# Reading a Greasy Helical Ridge with a Charged Rim

Some protein surfaces ask two things of a partner at once. The site studied here is mostly helical, with phenylalanine and leucine side chains that favor a water-excluding cover. Around them lie basic residues, an acidic one, and polar asparagines and serine. A binder has to bury the greasy part without leaving the charged and polar groups poorly matched.

The target is the putative toxin component of a toxin-antitoxin system, a PIN-family protein from *Owenweeksia hongkongensis*. Every structure and every outcome below is computed; none has been measured in an assay.

Target sequence: MRIVVDTNIWISFIISKKLEAFSNNVRVSSIQLLLSKQMIQEVFSTAVRPKFHSVINNADILLLRFIFSKNGVLIDVNEVVSVCRDPKDDFLLSLALSGKADYLITGDKDLLVLNNISETRIITYSEWLKLNDK

The binder is a small protein of 82 residues.

Starting binder sequence: GIVPVTIREPYEDFAVKVAEQMGVPYEVKDGKVTLYLDEDEVEEEYNPQEYAALRRLFSSLGLTERQFRVFFYYVVRYLRQF

Predicted structure:
């Protein structure tokens, strides 16, 4: 199963202390995390912002690097779409399309309203948990 | 000296990645990966939060304190290259 996880969901996992649980779920379910160089740069540049200093530490960053290294698949984003008004949203859709993702996990209502792009379903993390509880 | 560290599921493929990127000799036998790590390369200073996190992550491997300390050093250097 191939998935794209929105940058903000990664940050939320660290802050809410769900990163280890998600990592275990990814490993047990044989999930491939679709990544691009741009996404990796955005996640880490966001995680080190001063406003997160009290809630994100070096061990969190190291664990995230481990997850990306172990379960990540680096995608060359060759298919660029322009369907959203926010370029960040088009970037996530372009990654999902180029990587042939089964799911795009996001909390962004502008993406969720699309329901899908090509064969990729756009869902929340709560919806993801329900699908993988079974 | 050289400290042999044997890594088993679910981390054997990760161990190969570490060995190849860091230029460390290794062997694969019976589905396990043995890394031949140079204890003399290990620095005494480390981040305690990183150490505790990786100790928890790899706790199922049953490494001795000596084995884990050497393995930890190489893993952290590998991960920081991303």

In the starting model, binder residues Tyr11, Phe14, Leu57, Phe58 and Leu79 gather around the target's Phe66. Binder Arg56 forms a salt bridge with target Glu20, and binder Asp13 forms one with target Lys70. Backbone hydrogen bonds from binder Pro10 and Phe82 reach target Lys70 and Arg65.

Each step alters the best design so far, called the template. A change is carried forward only if the model favors it over the template.

## 1. Glutamine 49 to phenylalanine, arginine 56 to tyrosine

Both residues sit on the binder's helix 2. Gln49 lies against target Asn57, and Arg56 holds the salt bridge to target Glu20. With both changes, the binder is far less likely to bind, by the model, and the template stands. No reliable placement of the new side chains emerges. The pair gives up a positive charge facing an acid, a plausible cost, but the two changes cannot be separated here.

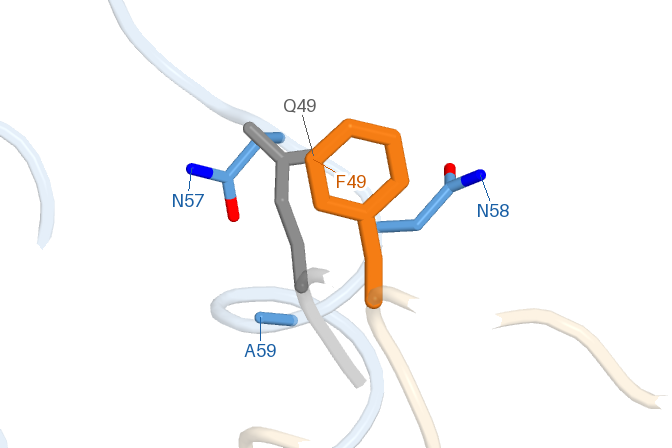
Glutamine 49 to phenylalanine, with the old side chain in gray, the new one in orange, and the target's Asn57, Asn58 and Ala59 in blue. Throughout, dashed lines are the polar contacts of just the one model drawn; only those that persist from model to model count as bonds in the text.

## 2. Glutamate 50 to alanine

Glu50, next along helix 2, rests against target Asn58 and Leu62. Alanine keeps the helix but removes most of the side chain. By the model, this design is far less likely to bind, so the change is dropped. The predicted complex is too uncertain to give contacts for Ala50. Since this is the only change, the longer, polar side chain probably matters here.

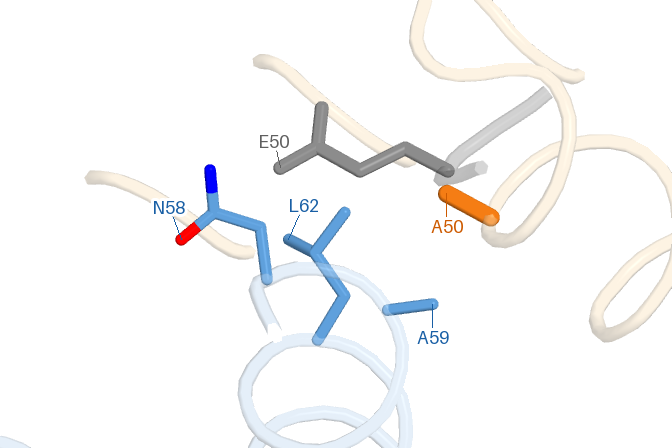
Glutamate 50 to alanine, near the target's Asn58, Ala59 and Leu62.

## 3. Glutamate 50 to aspartate, alanine 53 to aspartate

Glu50 again touches target Asn58 and Leu62; Ala53, one turn further along helix 2, only comes near target Ala59. The model rates the double change far less likely to bind than the template, which stays in place. Neither aspartate has a trustworthy position. One likely problem is a charged group at position 53, close to nonpolar Ala59, though the shorter acid at 50 may contribute too.

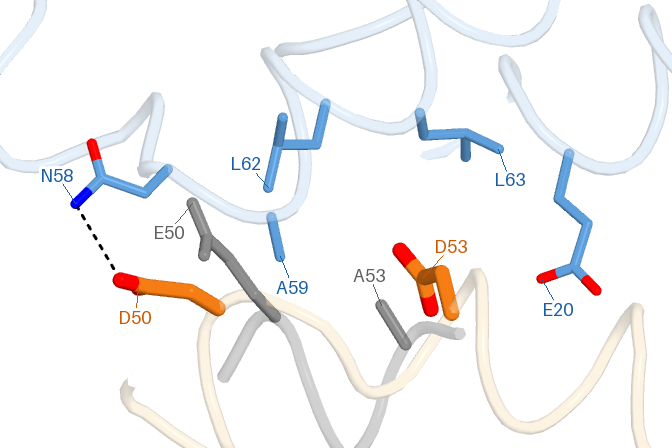
Glutamate 50 to aspartate and alanine 53 to aspartate, near the target's Glu20, Asn58, Ala59, Leu62 and Leu63.

## 4. Glutamate 50 to valine, phenylalanine 68 to leucine

Glu50 is paired this time with the binder's own Phe68, on helix 3, which has no lasting contact with the target. Together the changes make binding far less likely, by the model, and neither is kept. The interface is not predicted clearly enough to trace either residue. Valine removes the polar end of Glu50, which may hurt beside Asn58, but the leucine could also play a part.

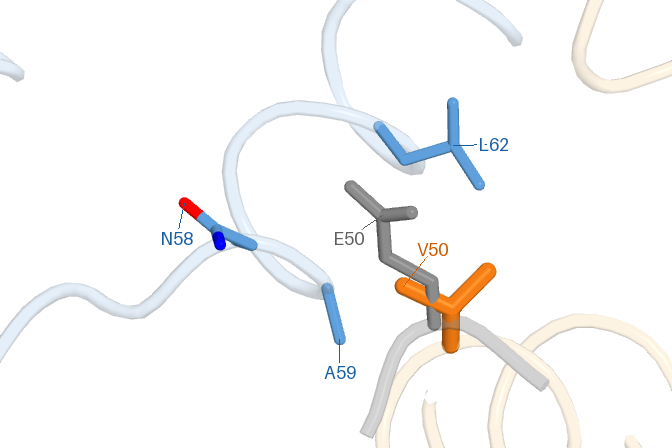
Glutamate 50 to valine, near the target's Asn58, Ala59 and Leu62.

## 5. Phenylalanine 58 to tryptophan

Phe58, on helix 2, lies against target Phe66. Tryptophan is also aromatic, but larger. The result is less likely to bind, by the model, and the template is unchanged. Trp58 still meets Phe66, and binder Phe14 gains contact with target Lys70. Meanwhile, Gln49 loses Asn57 and Glu50 loses Asn58. The extra bulk may disturb the fit of the rest of helix 2.

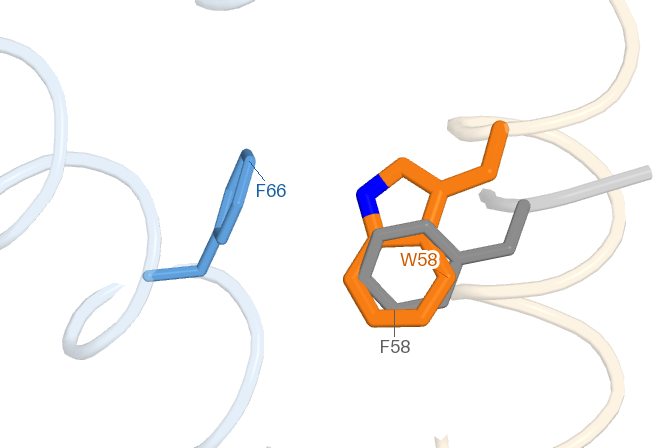
Phenylalanine 58 to tryptophan, near the target's Phe66.

## 6. Tyrosine 11 to histidine, phenylalanine 58 to tyrosine

Tyr11, in a loop before helix 1, and Phe58, on helix 2, both touch target Phe66. Changing the two together gives a design far less likely to bind, by the model, and the template remains. The new side chains cannot be placed with confidence. Both changes put more polar rings beside a greasy phenylalanine, which may weaken the packing, but their shares are unknown.

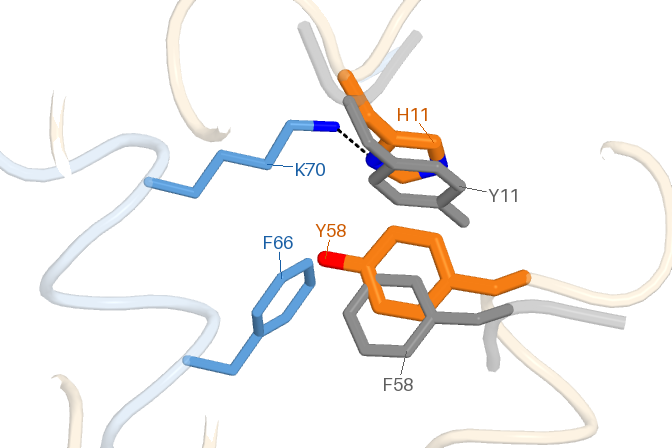
Tyrosine 11 to histidine and phenylalanine 58 to tyrosine, near the target's Phe66 and Lys70.

## 7. Phenylalanine 14 to isoleucine

Phe14, on helix 1, packs against target Phe66. Isoleucine is still greasy but has no ring. The model finds this version about as likely to bind as the template, so the phenylalanine stays. Ile14 keeps Phe66 and also reaches target Ser69 and Lys70. Position 14 seems to need a nonpolar side chain more than an aromatic one.

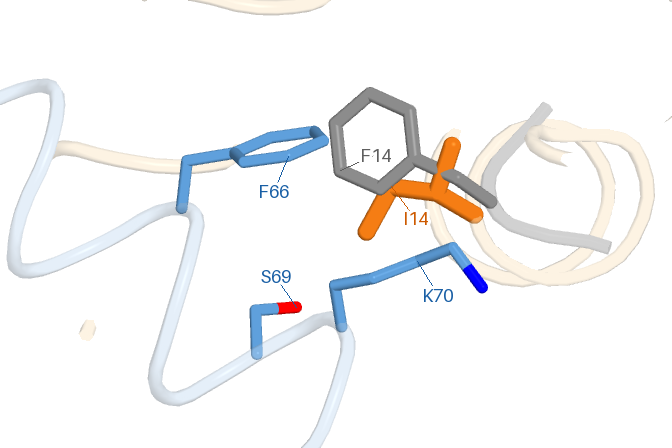
Phenylalanine 14 to isoleucine, near the target's Phe66, Ser69 and Lys70.

## 8. Tyrosine 11 to glutamine, glutamate 50 to aspartate

Tyr11 covers target Phe66 from the loop, while Glu50 spans target Asn58 and Leu62 from helix 2. The combination is less likely to bind, by the model, and is set aside. Gln11 exchanges Phe66 for a hydrogen bond to target Lys70. Asp50 keeps Leu62 but not Asn58, and Gln49 loses Asn57. The shorter acid may reach less far, though the glutamine may also carry some of the cost.

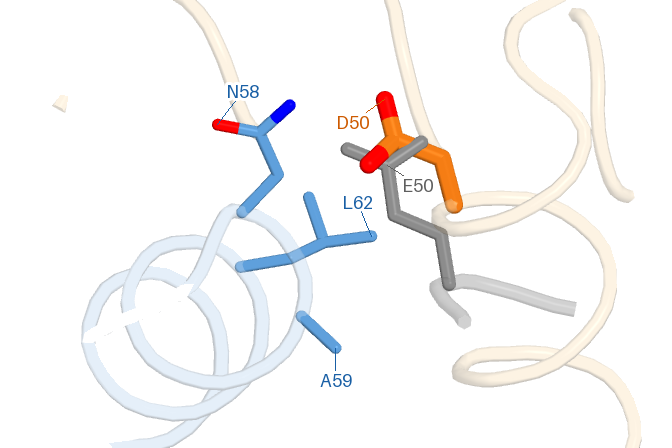
Glutamate 50 to aspartate, near the target's Asn58, Ala59 and Leu62.

## 9. Aspartate 13 to glutamate, leucine 57 to methionine

Asp13, on helix 1, forms the salt bridge with target Lys70; Leu57, on helix 2, packs on target Phe66. With both altered, the design is less likely to bind, by the model, and the template holds. Glu13 has no lasting contact with the target, although it keeps the negative charge. Met57 touches Glu20, Leu63 and Phe66. The lost salt bridge is one possible reason, but the methionine could be another.

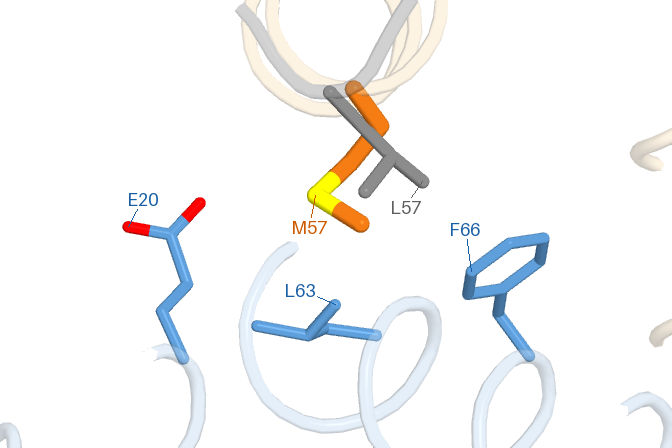
Leucine 57 to methionine, near the target's Glu20, Leu63 and Phe66.

## 10. Glutamate 50 to glutamine, phenylalanine 82 to leucine

Glu50 contacts target Asn58 and Leu62. Phe82, at the binder's end, lies on target Ser69, and its backbone hydrogen-bonds to target Arg65. The model judges the pair less likely to bind, and neither change is retained. Gln50 and Leu82 nevertheless keep all of these contacts, so the contacts do not explain the drop.

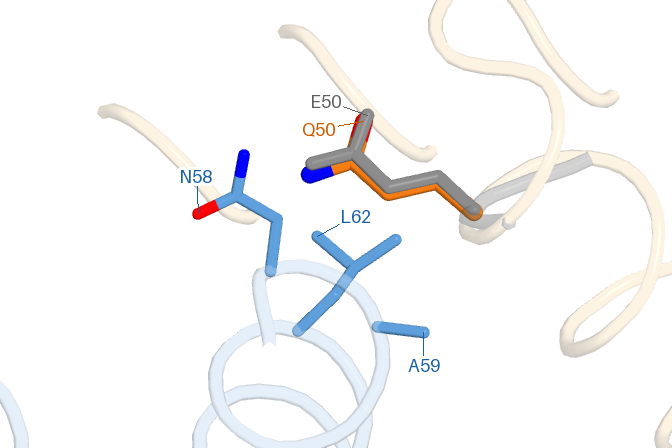
Glutamate 50 to glutamine, near the target's Asn58, Ala59 and Leu62.

## 11. Glutamine 49 to glutamate, glutamate 50 to valine

These neighbors on helix 2 face target Asn57 from position 49, and Asn58 and Leu62 from position 50. The changes move the negative charge from 50 to 49. That leaves a binder far less likely to bind, by the model, and the template is kept. No dependable contacts can be read for either residue. Valine again lacks a polar end for the asparagine side of the site, but the new charge at 49 may matter as well.

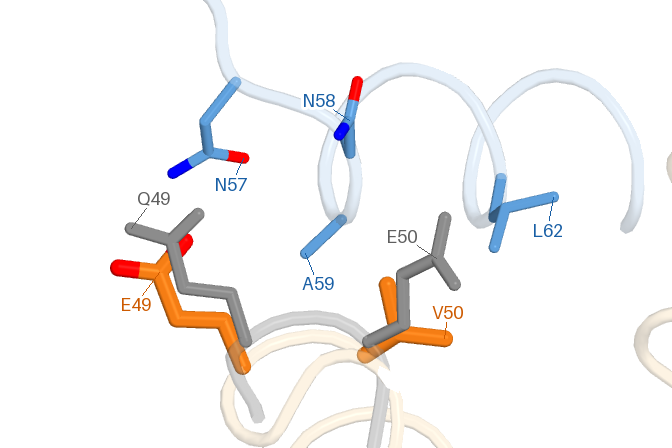
Glutamate 50 to valine and glutamine 49 to glutamate, near the target's Asn57, Asn58, Ala59 and Leu62.

## 12. Asparagine 47 to aspartate, glutamine 49 to lysine

Asn47, in the loop before helix 2, only approaches target Asn58, and Gln49 lies on target Asn57. This design is more likely to bind, by the model, and both changes enter the template. Asp47 now hydrogen-bonds to Asn58, while Lys49 keeps its contact with Asn57. The new hydrogen bond is a reasonable explanation, but the lysine may share the credit.

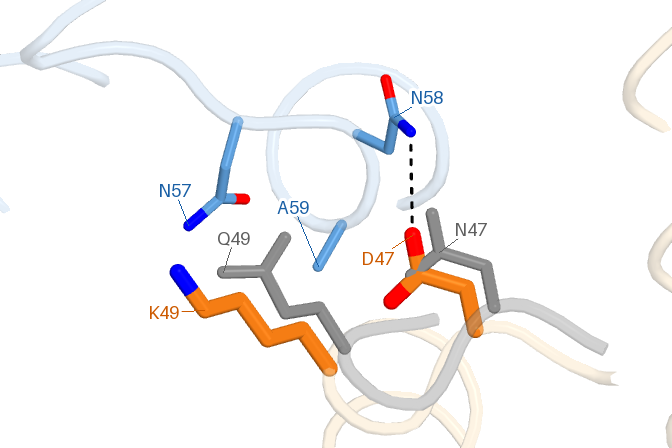
Glutamine 49 to lysine and asparagine 47 to aspartate, near the target's Asn57, Asn58 and Ala59.

## 13. Alanine 53 to leucine

Ala53, on helix 2, sits near target Ala59 without settling firmly on it. Leucine extends the same nonpolar character. The model again predicts a binder more likely to bind than the template, and leucine 53 joins the two earlier changes. Leu53 packs on Ala59 and Leu63, although Asp13 loses its salt bridge with Lys70. Added greasy contact probably outweighs that loss.

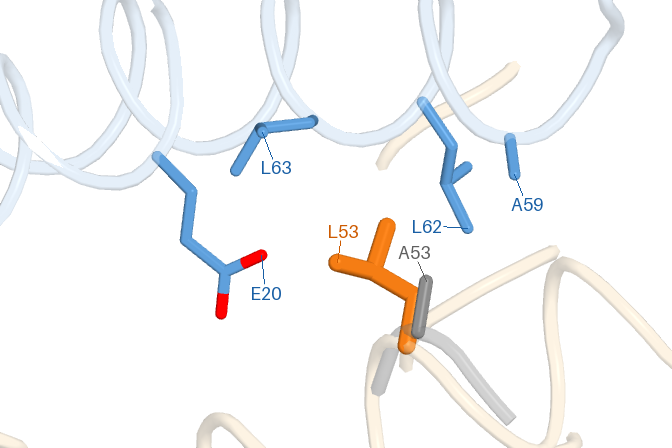
Alanine 53 to leucine, near the target's Glu20, Ala59, Leu62 and Leu63.

## 14. Glutamate 50 to lysine, arginine 80 to lysine

In the current template, Glu50 touches target Asn58, Ala59 and Leu62. Arg80, on helix 3, merely comes close to target Arg65. Together, the two lysines make the design far less likely to bind, by the model, so both are discarded. Neither can be placed reliably. Reversing the charge at 50 is a likely source of trouble, but the pair does not prove it.

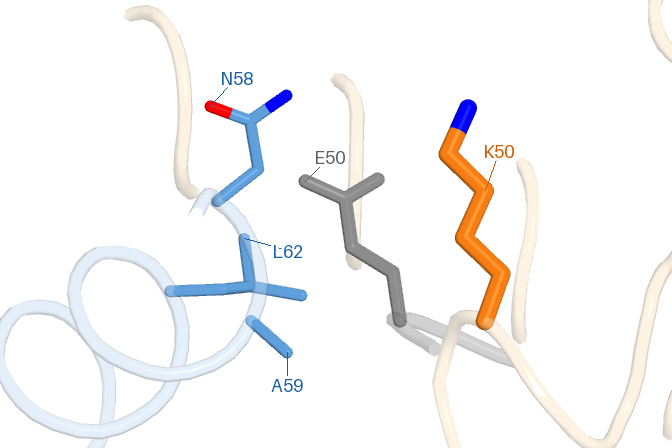
Glutamate 50 to lysine, laid onto the earlier design's pose, near the target's Asn58, Ala59 and Leu62.

## 15. Arginine 56 to methionine

Arg56, on helix 2, bridges to target Glu20. Methionine is long too, but uncharged. On its own, this change makes the binder far less likely to bind, by the model, and arginine stays. Met56 hardly meets Glu20. Elsewhere, Glu50 loses Ala59 and binder Phe82 loses target Phe68. The simplest inference is that the acid needs a positive partner.

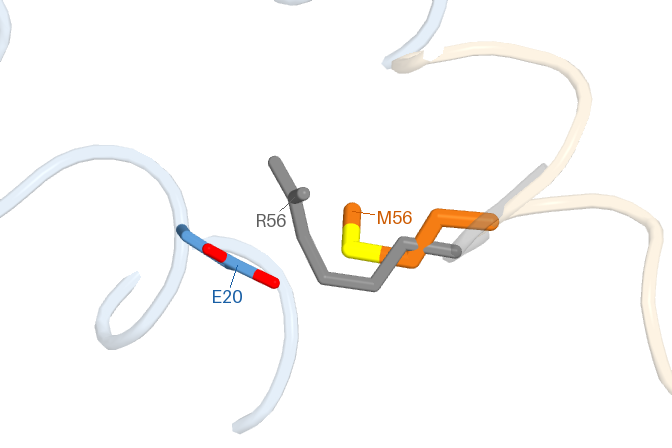
Arginine 56 to methionine, near the target's Glu20.

## 16. Tyrosine 11 to asparagine

Tyr11 now touches both Phe66 and Lys70 of the target. Asparagine is smaller and has no ring. By the model, the new design is about as likely to bind as the template, which is left as it is. Asn11 hydrogen-bonds to Lys70 but gives up Phe66, and the backbone hydrogen bond from Pro10 to Lys70 disappears. The polar contact may make up for the lost packing.

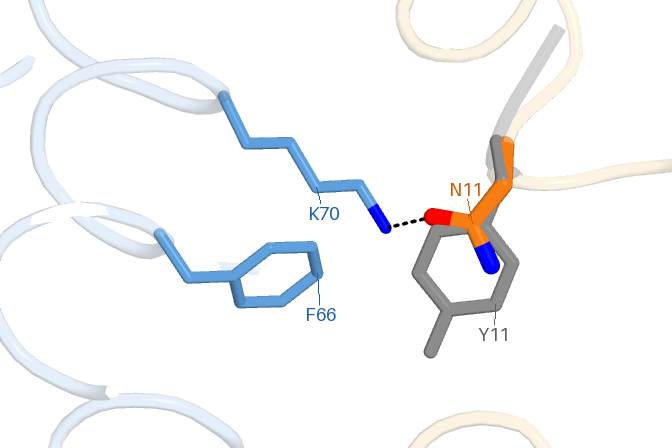
Tyrosine 11 to asparagine, near the target's Phe66 and Lys70.

## 17. Arginine 80 to glutamine

Arg80, on helix 3, lies near target Arg65 but makes little of it. Glutamine removes the positive charge. Predicted binding is about as likely as before, and arginine remains in the template. Gln80 has the same loose relation to Arg65. With so little contact to begin with, there is probably little to lose or gain.

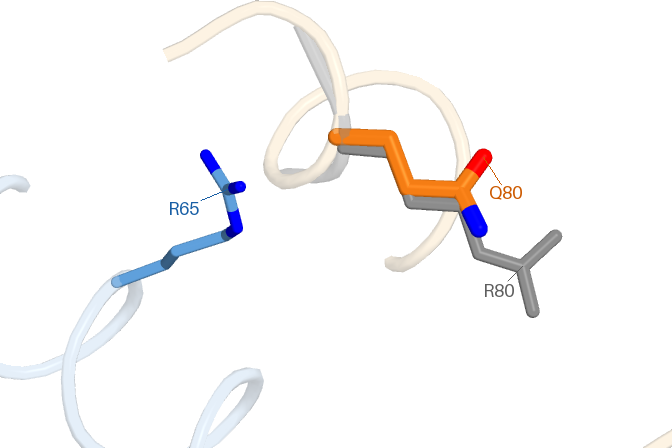
Arginine 80 to glutamine, near the target's Arg65.

## 18. Leucine 57 to isoleucine

Leu57, on helix 2, packs on target Leu63 and Phe66. Isoleucine has the same size and greasiness but a different branching. The model sees no real difference in the likelihood of binding, and leucine is kept. Ile57 holds Phe66 but loses Leu63. The contact with Phe66 may be enough to sustain this position.

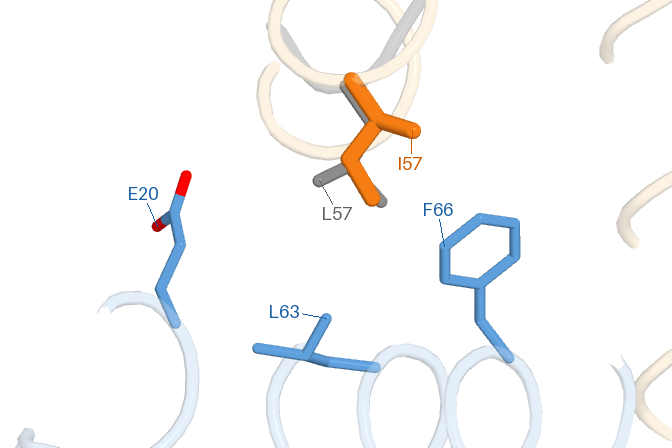
Leucine 57 to isoleucine, near the target's Glu20, Leu63 and Phe66.

## 19. Glutamate 50 to glutamine

Glu50 touches target Asn58, Ala59 and Leu62. Glutamine, tried here alone, has nearly the same length but no charge. It leaves the design about as likely to bind, by the model, so glutamate stays. Gln50 keeps all three contacts, and its side chain adds a hydrogen bond to the backbone of Asn58. Length and a polar end therefore seem to matter more here than negative charge.

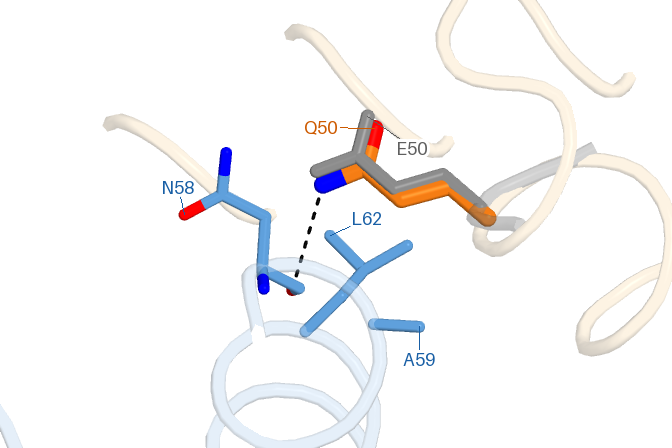
Glutamate 50 to glutamine, near the target's Asn58, Ala59 and Leu62.

## The final design

The best design is the template from step 13, which carries aspartate 47, lysine 49 and leucine 53. By the model, it is far more likely to bind than the starting design.

Final binder sequence: GIVPVTIREPYEDFAVKVAEQMGVPYEVKDGKVTLYLDEDEVEEEYDPKEYALLRRLFSSLGLTERQFRVFFYYVVRYLRQF

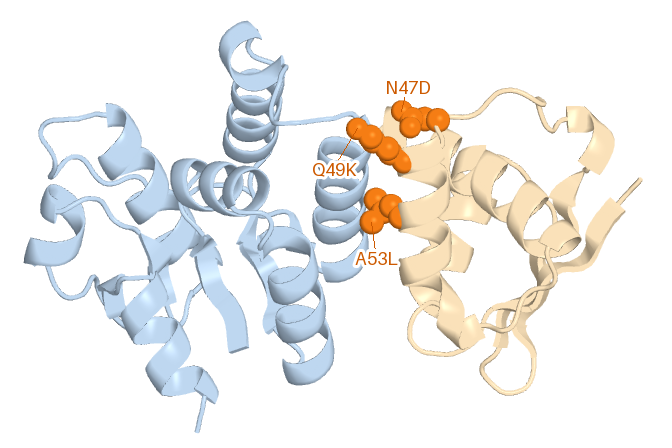
The whole final complex, with the target in pale blue, the binder in pale orange, and the side chains that differ from the start as orange spheres.

## What this target wants from a binder

The predictions favor a binder whose helix 2 does several jobs at once. At position 56, they favor arginine opposite target Glu20: methionine alone is far worse, and tyrosine fares badly in a pair. At position 50, they favor a long side chain with an acid or amide end beside Asn58, Ala59 and Leu62. Glutamine matches glutamate when tried alone, while alanine is far worse. Aspartate, valine and lysine also do poorly, but only alongside other changes.

The greasy center calls for nonpolar cover. Leucine at 53 helps by reaching Ala59 and Leu63, and aspartate there is best avoided, though it was tried only with a change at 50. Around Phe66, position 14 accepts phenylalanine or isoleucine, and position 57 accepts leucine or isoleucine. Position 58 is less forgiving: phenylalanine is favored over the bulkier tryptophan, and tyrosine remains doubtful because it came with a second change.

The rim is more tolerant in places. Position 11 can pack on Phe66 as tyrosine or hydrogen-bond to Lys70 as asparagine, and position 80 matters little when arginine becomes glutamine. Aspartate 47 and lysine 49 are favored as a pair, but neither stands out among the final contacts, so their separate value is unresolved. The salt bridge from Asp13 to Lys70 appears dispensable, since the final design is favored without it. The broad lesson is to match the acid with a positive charge, keep a long polar side chain by the asparagines, and fill the greasy center without overcrowding it.